# Side-chain swaps in an antibody Fv against a PE domain-containing protein

The target was a PE domain-containing protein from Acidobacteriaceae.

Target sequence: MSREINITVGSDTAATQLRQDFDELIARVNGDMMFQSIQADDPVSVEAAVTNAERSIDAHLREFTENGALQSLAGEIKQQFRESIEAQAKAAAQYAR

Starting Fv, with heavy (HC) and light (LC) chains each numbered sequentially: VH: EVKLVESGGGLVKPGGSLKLSCAASGFSIGISIMSWVRQTADKRLEWVASINEFGLTLYSGSVKGRFTISRDIARNILYLQMSSLRSEDTAMYYCARVDVDTKSFIHWGQGTLVTVSS VL: DVVVTQTPLSLPVSLGDQASISCRSSEVLVDSDGDTYLEWYLQKPGQSPKLLIYKVSNRFPGVPDRFSGSGSGTDFTLKISRVEAEDLGVYYCFDVRGNTFKFGGGTKLEIK

Predicted complex (target, then binder):
Amino acid sequence: MSREINITVGSDTAATQLRQDFDELIARVNGDMMFQSIQADDPVSVEAAVTNAERSIDAHLREFTENGALQSLAGEIKQQFRESIEAQAKAAAQYAR
Amino acid sequence: EVKLVESGGGLVKPGGSLKLSCAASGFSIGISIMSWVRQTADKRLEWVASINEFGLTLYSGSVKGRFTISRDIARNILYLQMSSLRSEDTAMYYCARVDVDTKSFIHWGQGTLVTVSS
Amino acid sequence: DVVVTQTPLSLPVSLGDQASISCRSSEVLVDSDGDTYLEWYLQKPGQSPKLLIYKVSNRFPGVPDRFSGSGSGTDFTLKISRVEAEDLGVYYCFDVRGNTFKFGGGTKLEIK
């Protein structure tokens, strides 16, 4: 799951911290989701996986409460995970035919 | 019969790039968790990267930002794109299939050797 | 970071001996689902590693019943009740928890 949020690393300590915290958040969510089983042709199963990803994102964001910039990205991160899960499920369902 | 066959290893200079392939048969990599695991000359094993059935990836800290795991589901091939190679990356690279329930490496290939040397 | 320590590094035996290999983690290995994903692998000379034990104590299909795994928390053990020639090689424990995947350093089981 590749995501590119354009965070420019420079002499600004806040921008550097945002990039580090974002990378760590994504790693923790990916760890939770790595072993998620999904039935690609079952819309209920696909939506359950999306819900689990959103719950994982919310849970791990609590570990970064002092990073307001990261908190403000929550919606975009959730949307990117939803789009990726739905796209992969669609591709897998088509391939299984 | 499940079979995993790695290829693409070789000699490369530090800072170079190399792309490894793993051809799978007997199952679909599109509905499997797949991993790369490497073994250095001292016989130590290190997990490198994994990709799951919906394309989500995870990397060890030692390779993050330099290696990319990917797959071609239609051809049933797993890849590892390696960049900015270092001498510490010298190892036998194994492709492995992970069982989702036990989180264990249930099938392994024979490996492909990568040597990073001046 | 999680550290997984395996002892001994080398274990010389005679055929028919009992062998015991230890794996210790710097952190408790119980996952959020209540299971412990601690595994044992054997790599025979010239071969790829092969799964022996998953979830602490479960033998993978085809693994002889002379292999047994046990332990909890941070301390885990693989026992071989009667070592046979086909058991020689390097044994690894492996810990899966969250986004962390760690092998022990290996234990070489070899003939005295």

All structures and all effects on binding were inferred by computational prediction, and none was measured.

## HC L56K + HC V100G

This candidate's affinity was estimated to be close to that of the starting design, which remained the working design. HC L56 in CDR-H2 had packed against target N30 and M33, and HC V100 in CDR-H3 against target F35, whereas both replacements only grazed the target. The Fv shifted and lost backbone hydrogen bonds at HC N52 and T57. New packing of HC F54 on target A92 and HC F105 on target F35 may have compensated.

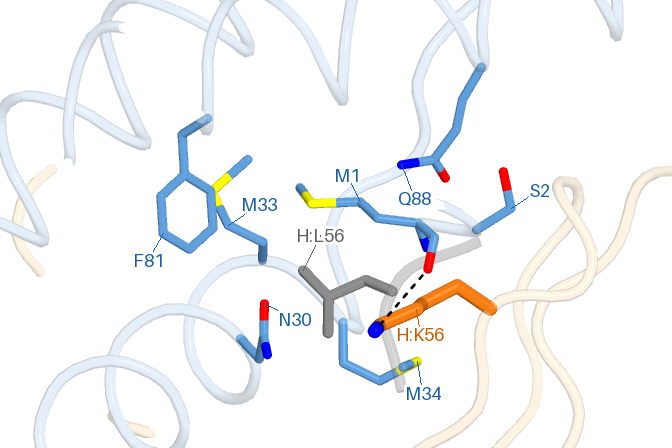
HC L56K near target N30, M33, M34 and Q88, with the old side chain gray, the new one orange and target residues blue. Here and below, any dashes link polar atoms that lie close in one sampled model; a bond that most other predictions lack is treated as absent in the text.

## HC K103F

With HC K103F installed, the Fv was predicted to be a far inferior binder. The CDR-H3 lysine had packed against target F35. Although a second aromatic ring might seem a natural partner, the candidate could not be placed reliably on the target, so no contacts were available to explain the loss.

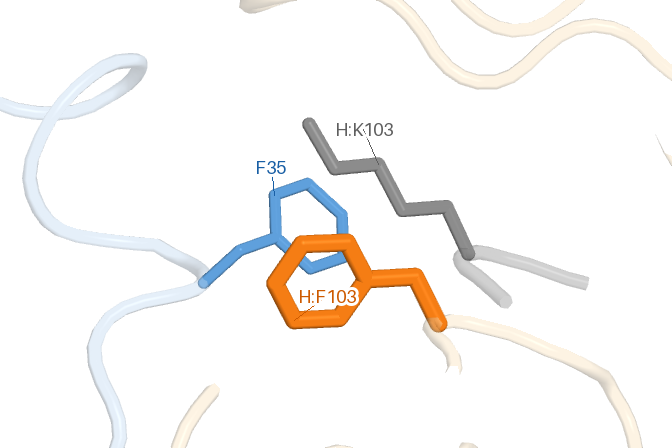
HC K103F beside target F35.

## HC L56F

The Fv bearing HC L56F was expected to hold the target better than the working design, and it took over that role. Phenylalanine kept the leucine's contacts with target N30 and M33 and also reached M1, F81 and I85. The larger ring probably covered this mostly hydrophobic patch more fully. Elsewhere, HC R71 gained a hydrogen bond to target Q88, and HC F54 and I73 gained packing on target A49 and A91, respectively.

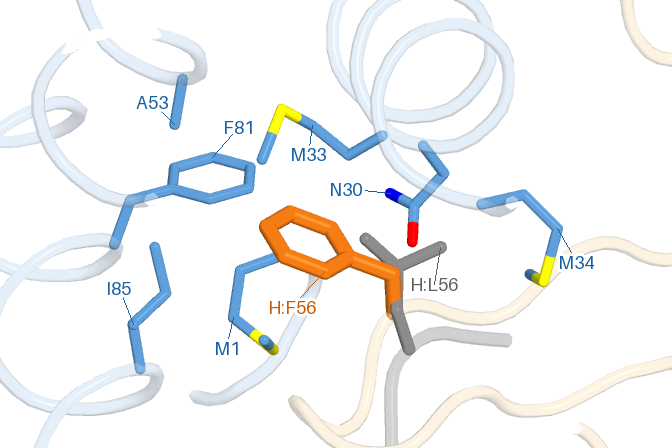
HC L56F among target M1, N30, M33, F81 and I85.

## HC F56V

Against the working design, HC F56V likely lost on predicted binding. Valine packed against target N30, M33 and M34 but no longer against M1, F81 or I85. Hydrophobicity alone therefore seemed insufficient here, as the short, branched side chain lacked the reach of the ring.

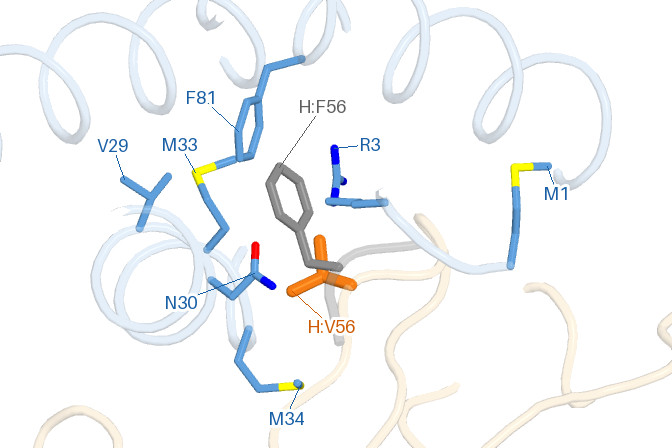
HC F56V near target M1, N30, M33, M34 and F81.

## HC I31V + HC F54H + HC F56K + HC T57Y

The computed outcome was a large loss of binding. In CDR-H2, HC F54 had packed against target I38, V46, A49, I85 and A89, of which histidine kept only I38. HC K56 kept only target N30. HC Y57 lacked the threonine's backbone hydrogen bond to target N30, and HC V31 in CDR-H1 lost contact with target A96.

The Fv shifted, gaining a salt bridge from LC R97 to target E63 but bringing LC D31 and R97 near like charges on target D32 and R28. Lost hydrophobic packing was a plausible cause, though no single swap could be blamed.

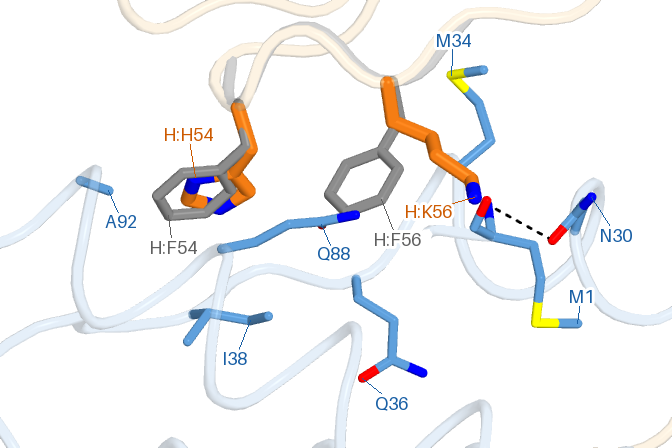
HC F54H and HC F56K near target N30, M34, I38 and Q88, with the old binder laid onto the new pose.

## HC E53Q + HC V98I + HC K103R + LC F101W

In the predictions, these swaps appeared to boost binding, and all four entered the working design. HC E53 in CDR-H2 had only brushed the target, whereas glutamine, which can donate a hydrogen bond, made one to the backbone of target Q36. In CDR-H3, HC I98 packed against target F35, which valine had scarcely reached, and HC R103 kept the lysine's contact with that ring. In CDR-L3, LC W101 covered target M34 as well as F35. Fuller enclosure of these two hydrophobic residues may have helped, but the individual contributions were not separated.

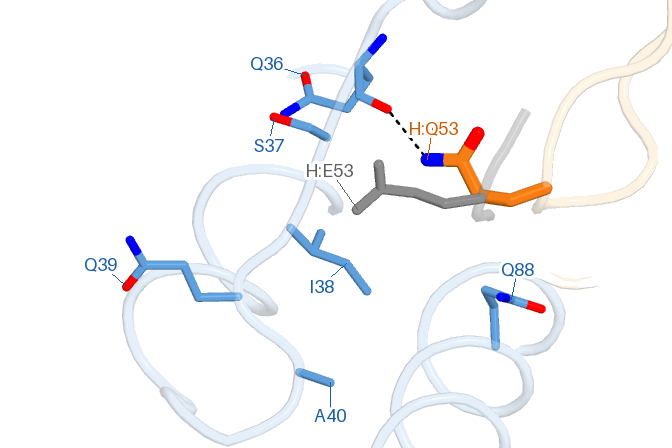
HC E53Q alongside target Q36, I38, Q39 and Q88.

## HC S28A + HC V100Q

The estimated affinity was about that of the working design, which was kept. HC S28 in CDR-H1 had grazed target Y95, and alanine made no stable contact. HC Q100 retained the valine's packing on target F35, added S37, and hydrogen-bonded to the backbone of F35 and Q36. These bonds brought no evident net benefit, perhaps because they merely replaced bonds to water.

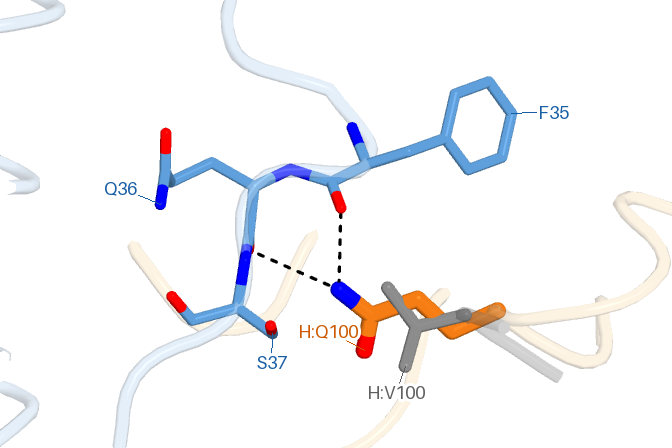
HC V100Q next to target F35, Q36 and S37.

## HC S28D + HC F54P + HC F56N + HC V100F

With these swaps installed, the Fv was modelled as a much weaker binder. HC P54 kept target I38 but gave up Q36, I85 and Q88. HC N56 only skimmed the surface where phenylalanine had packed against target N30, M33, F81, S84 and I85. The hydrogen bonds from HC Q53 and T57 also disappeared, and HC D28 made no lasting contact. HC F100 spread over target F35, Q36 and S37, but this apparently could not offset the losses in CDR-H2.

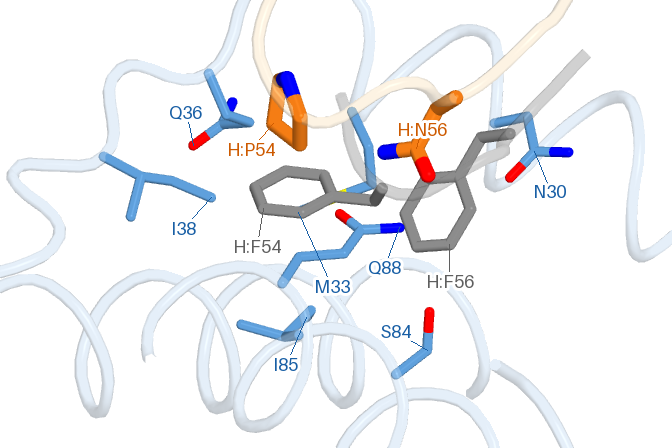
HC F56N and HC F54P near target N30, M33, I38, I85 and Q88.

## HC F54V

The Fv bearing HC F54V was predicted to bind about as well as the working design, and the swap was not adopted. Valine preserved packing against target I38, I85 and Q88 and traded Q36 for A89. This suggested that HC position 54 did not need a ring, provided a nonpolar side chain still spanned target I38 and I85.

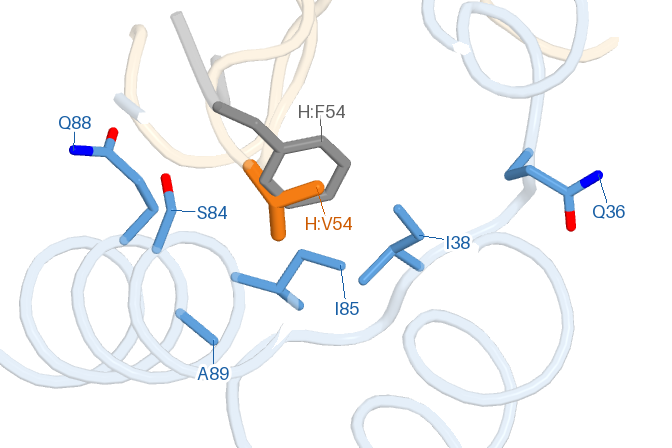
HC F54V among target Q36, I38, I85, Q88 and A89.

## HC G30R + HC F54H + HC F56M + HC R103Q

Relative to the working design, this candidate likely lost on computed binding. HC H54 hydrogen-bonded to the target Q36 backbone and kept I38, but lost I85 and Q88, while the HC Q53 hydrogen bond vanished. HC M56 packed against target M1, M33 and I85, leaving N30, F81 and S84. HC Q103 still lay against target F35, and HC R30 in CDR-H1 reached target Y95, where glycine had only brushed Q88. Thinner CDR-H2 packing may have outweighed the gains, although the swaps were not tested individually.

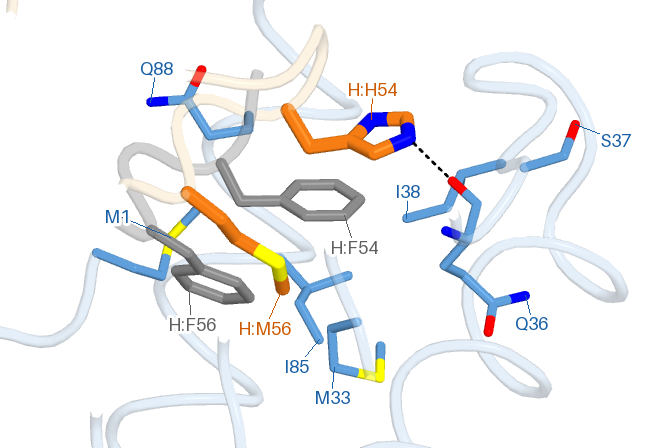
HC F56M and HC F54H near target M1, M33, Q36, I38 and I85.

## HC S50A + HC L58R

The predicted result was a steep drop in binding. Both swaps lay in CDR-H2. HC A50 packed against target M34, which serine had only grazed. HC L58 had rested on target N30, G31 and M34, but arginine kept only M34, and the neighbouring backbone hydrogen bond from HC T57 to target N30 was lost. A long, charged side chain may have fitted this helical surface poorly, though a role for HC S50A could not be excluded.

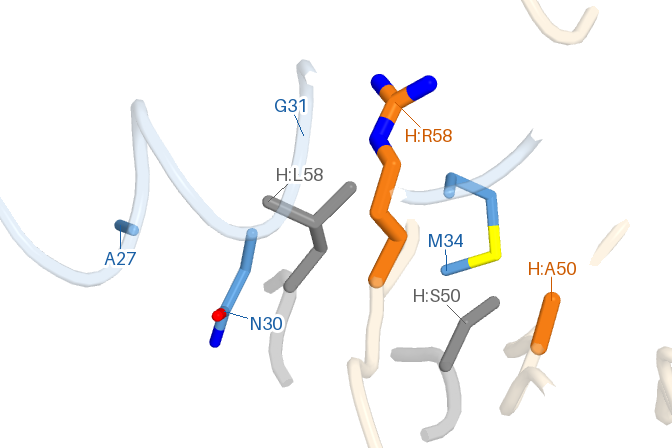
HC L58R and HC S50A beside target A27, N30, G31 and M34.

## HC G30A + HC I33V + HC F56L + HC D101E

Together, these swaps appeared neutral for predicted binding, and none was carried forward. HC V33 in CDR-H1 packed against target M34 and F35 as isoleucine had. HC A30, like CDR-H3 position 101 before and after its swap, had no persistent contact. HC L56 held target N30, M33 and F81 but lost S84 and I85. The tie was notable given the earlier advantage of phenylalanine over leucine; the retained F81 contact or the other swaps may have masked the difference.

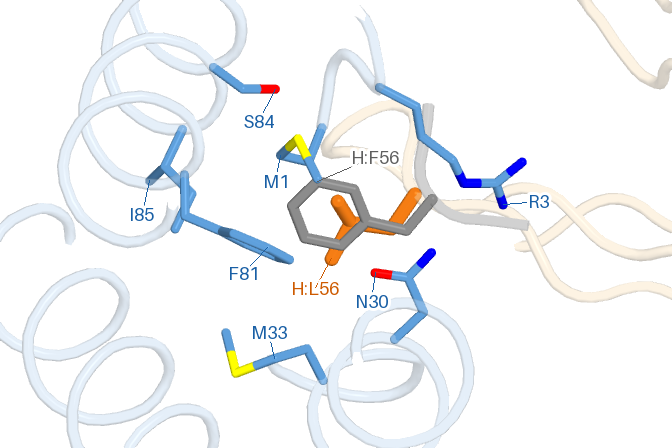
HC F56L among target N30, M33, F81, S84 and I85.

## HC I33V + HC Q53L

Affinity was estimated to be higher than that of the working design, and this candidate replaced it. HC V33 again preserved packing on target M34 and F35. HC L53 gave up the glutamine's hydrogen bond to the target Q36 backbone and packed against target Q88 instead. Nonpolar contact with that helix may have been worth more than the bond, but neither swap was tested alone.

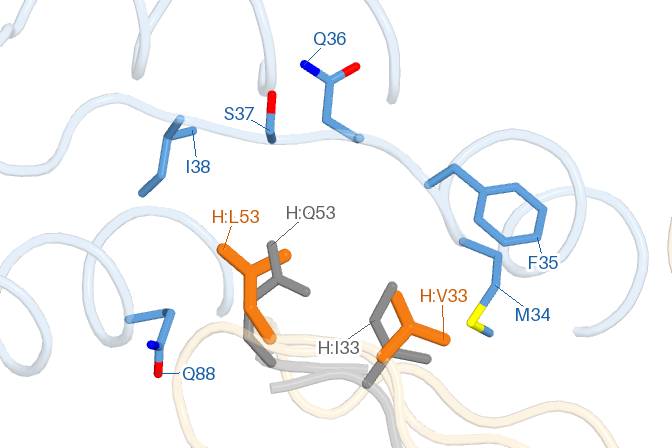
HC Q53L and HC I33V near target M34, F35, Q36 and Q88.

## HC T57V + HC V100L

With this pair installed, the Fv was expected to be an equivalent binder, so the working design stood. HC V57 kept the hydrogen bond to target N30, which was made by the binder's backbone and did not need the threonine hydroxyl. HC L100 packed against target F35, which valine by then only grazed. Extra contact from this position again gave no evident advantage.

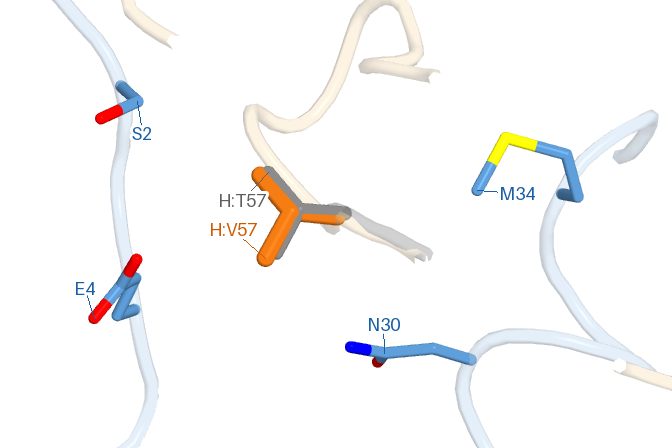
HC T57V near target S2, E4, N30 and M34.

## LC V96I

The Fv bearing LC V96I was predicted to grip the target about as well as the working design, and the swap was left out. Both valine and isoleucine packed against target F35 from CDR-L3, and the extra carbon found no new partner.

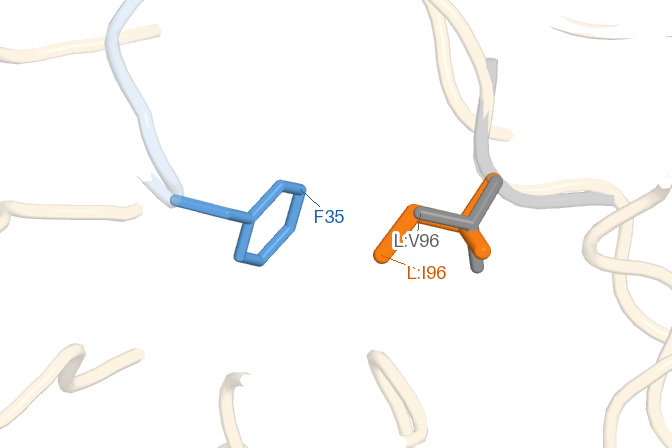
LC V96I beside target F35.

## Overall best design

The best design carried HC I33V + HC E53L + HC L56F + HC V98I + HC K103R + LC F101W. It was predicted to bind far better than the starting Fv, with a confidently modelled interface.

Final sequence: VH: EVKLVESGGGLVKPGGSLKLSCAASGFSIGISVMSWVRQTADKRLEWVASINLFGFTLYSGSVKGRFTISRDIARNILYLQMSSLRSEDTAMYYCARIDVDTRSFIHWGQGTLVTVSS VL: DVVVTQTPLSLPVSLGDQASISCRSSEVLVDSDGDTYLEWYLQKPGQSPKLLIYKVSNRFPGVPDRFSGSGSGTDFTLKISRVEAEDLGVYYCFDVRGNTWKFGGGTKLEIK

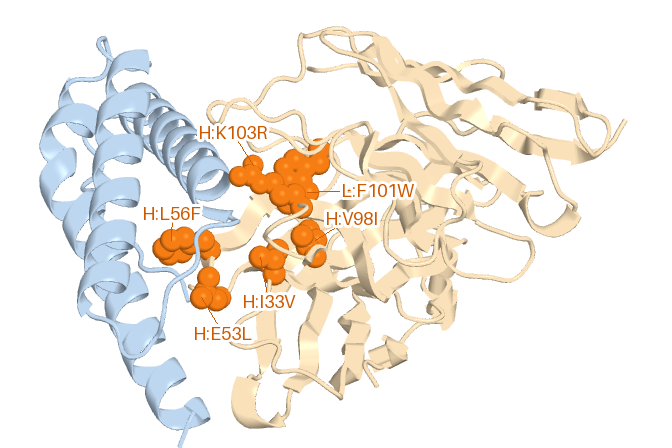
The final complex, with the target pale blue, the binder pale orange and side chains that differ from the start shown as orange spheres.

## What the predictions favored for this target

The predictions favored a largely hydrophobic interface led by CDR-H2. HC position 56 did best with phenylalanine, which spanned target N30, M33, F81, S84 and I85. HC position 54 accepted phenylalanine or valine against target I38 and I85. Leucines at HC positions 53 and 58 covered target Q88 and the A27 to M34 stretch, respectively.

Target M34 and F35 were the other focus. HC V33 and LC W101 packed against both, while HC I98, HC R103 and LC V96 surrounded F35. Hydrogen bonds from HC N52 to the target M33 and M34 backbone, and from the HC T57 backbone to target N30, accompanied this packing. Added contacts at HC position 100 or bulk at LC position 96 brought no evident gain.

The clearest swaps to avoid were valine at HC position 56 and phenylalanine at HC position 103. Histidine or proline at HC position 54, polar residues at HC position 56 and arginine at HC position 58 also looked unfavorable, although these were seen only in combinations, and one candidate with HC K56 tied.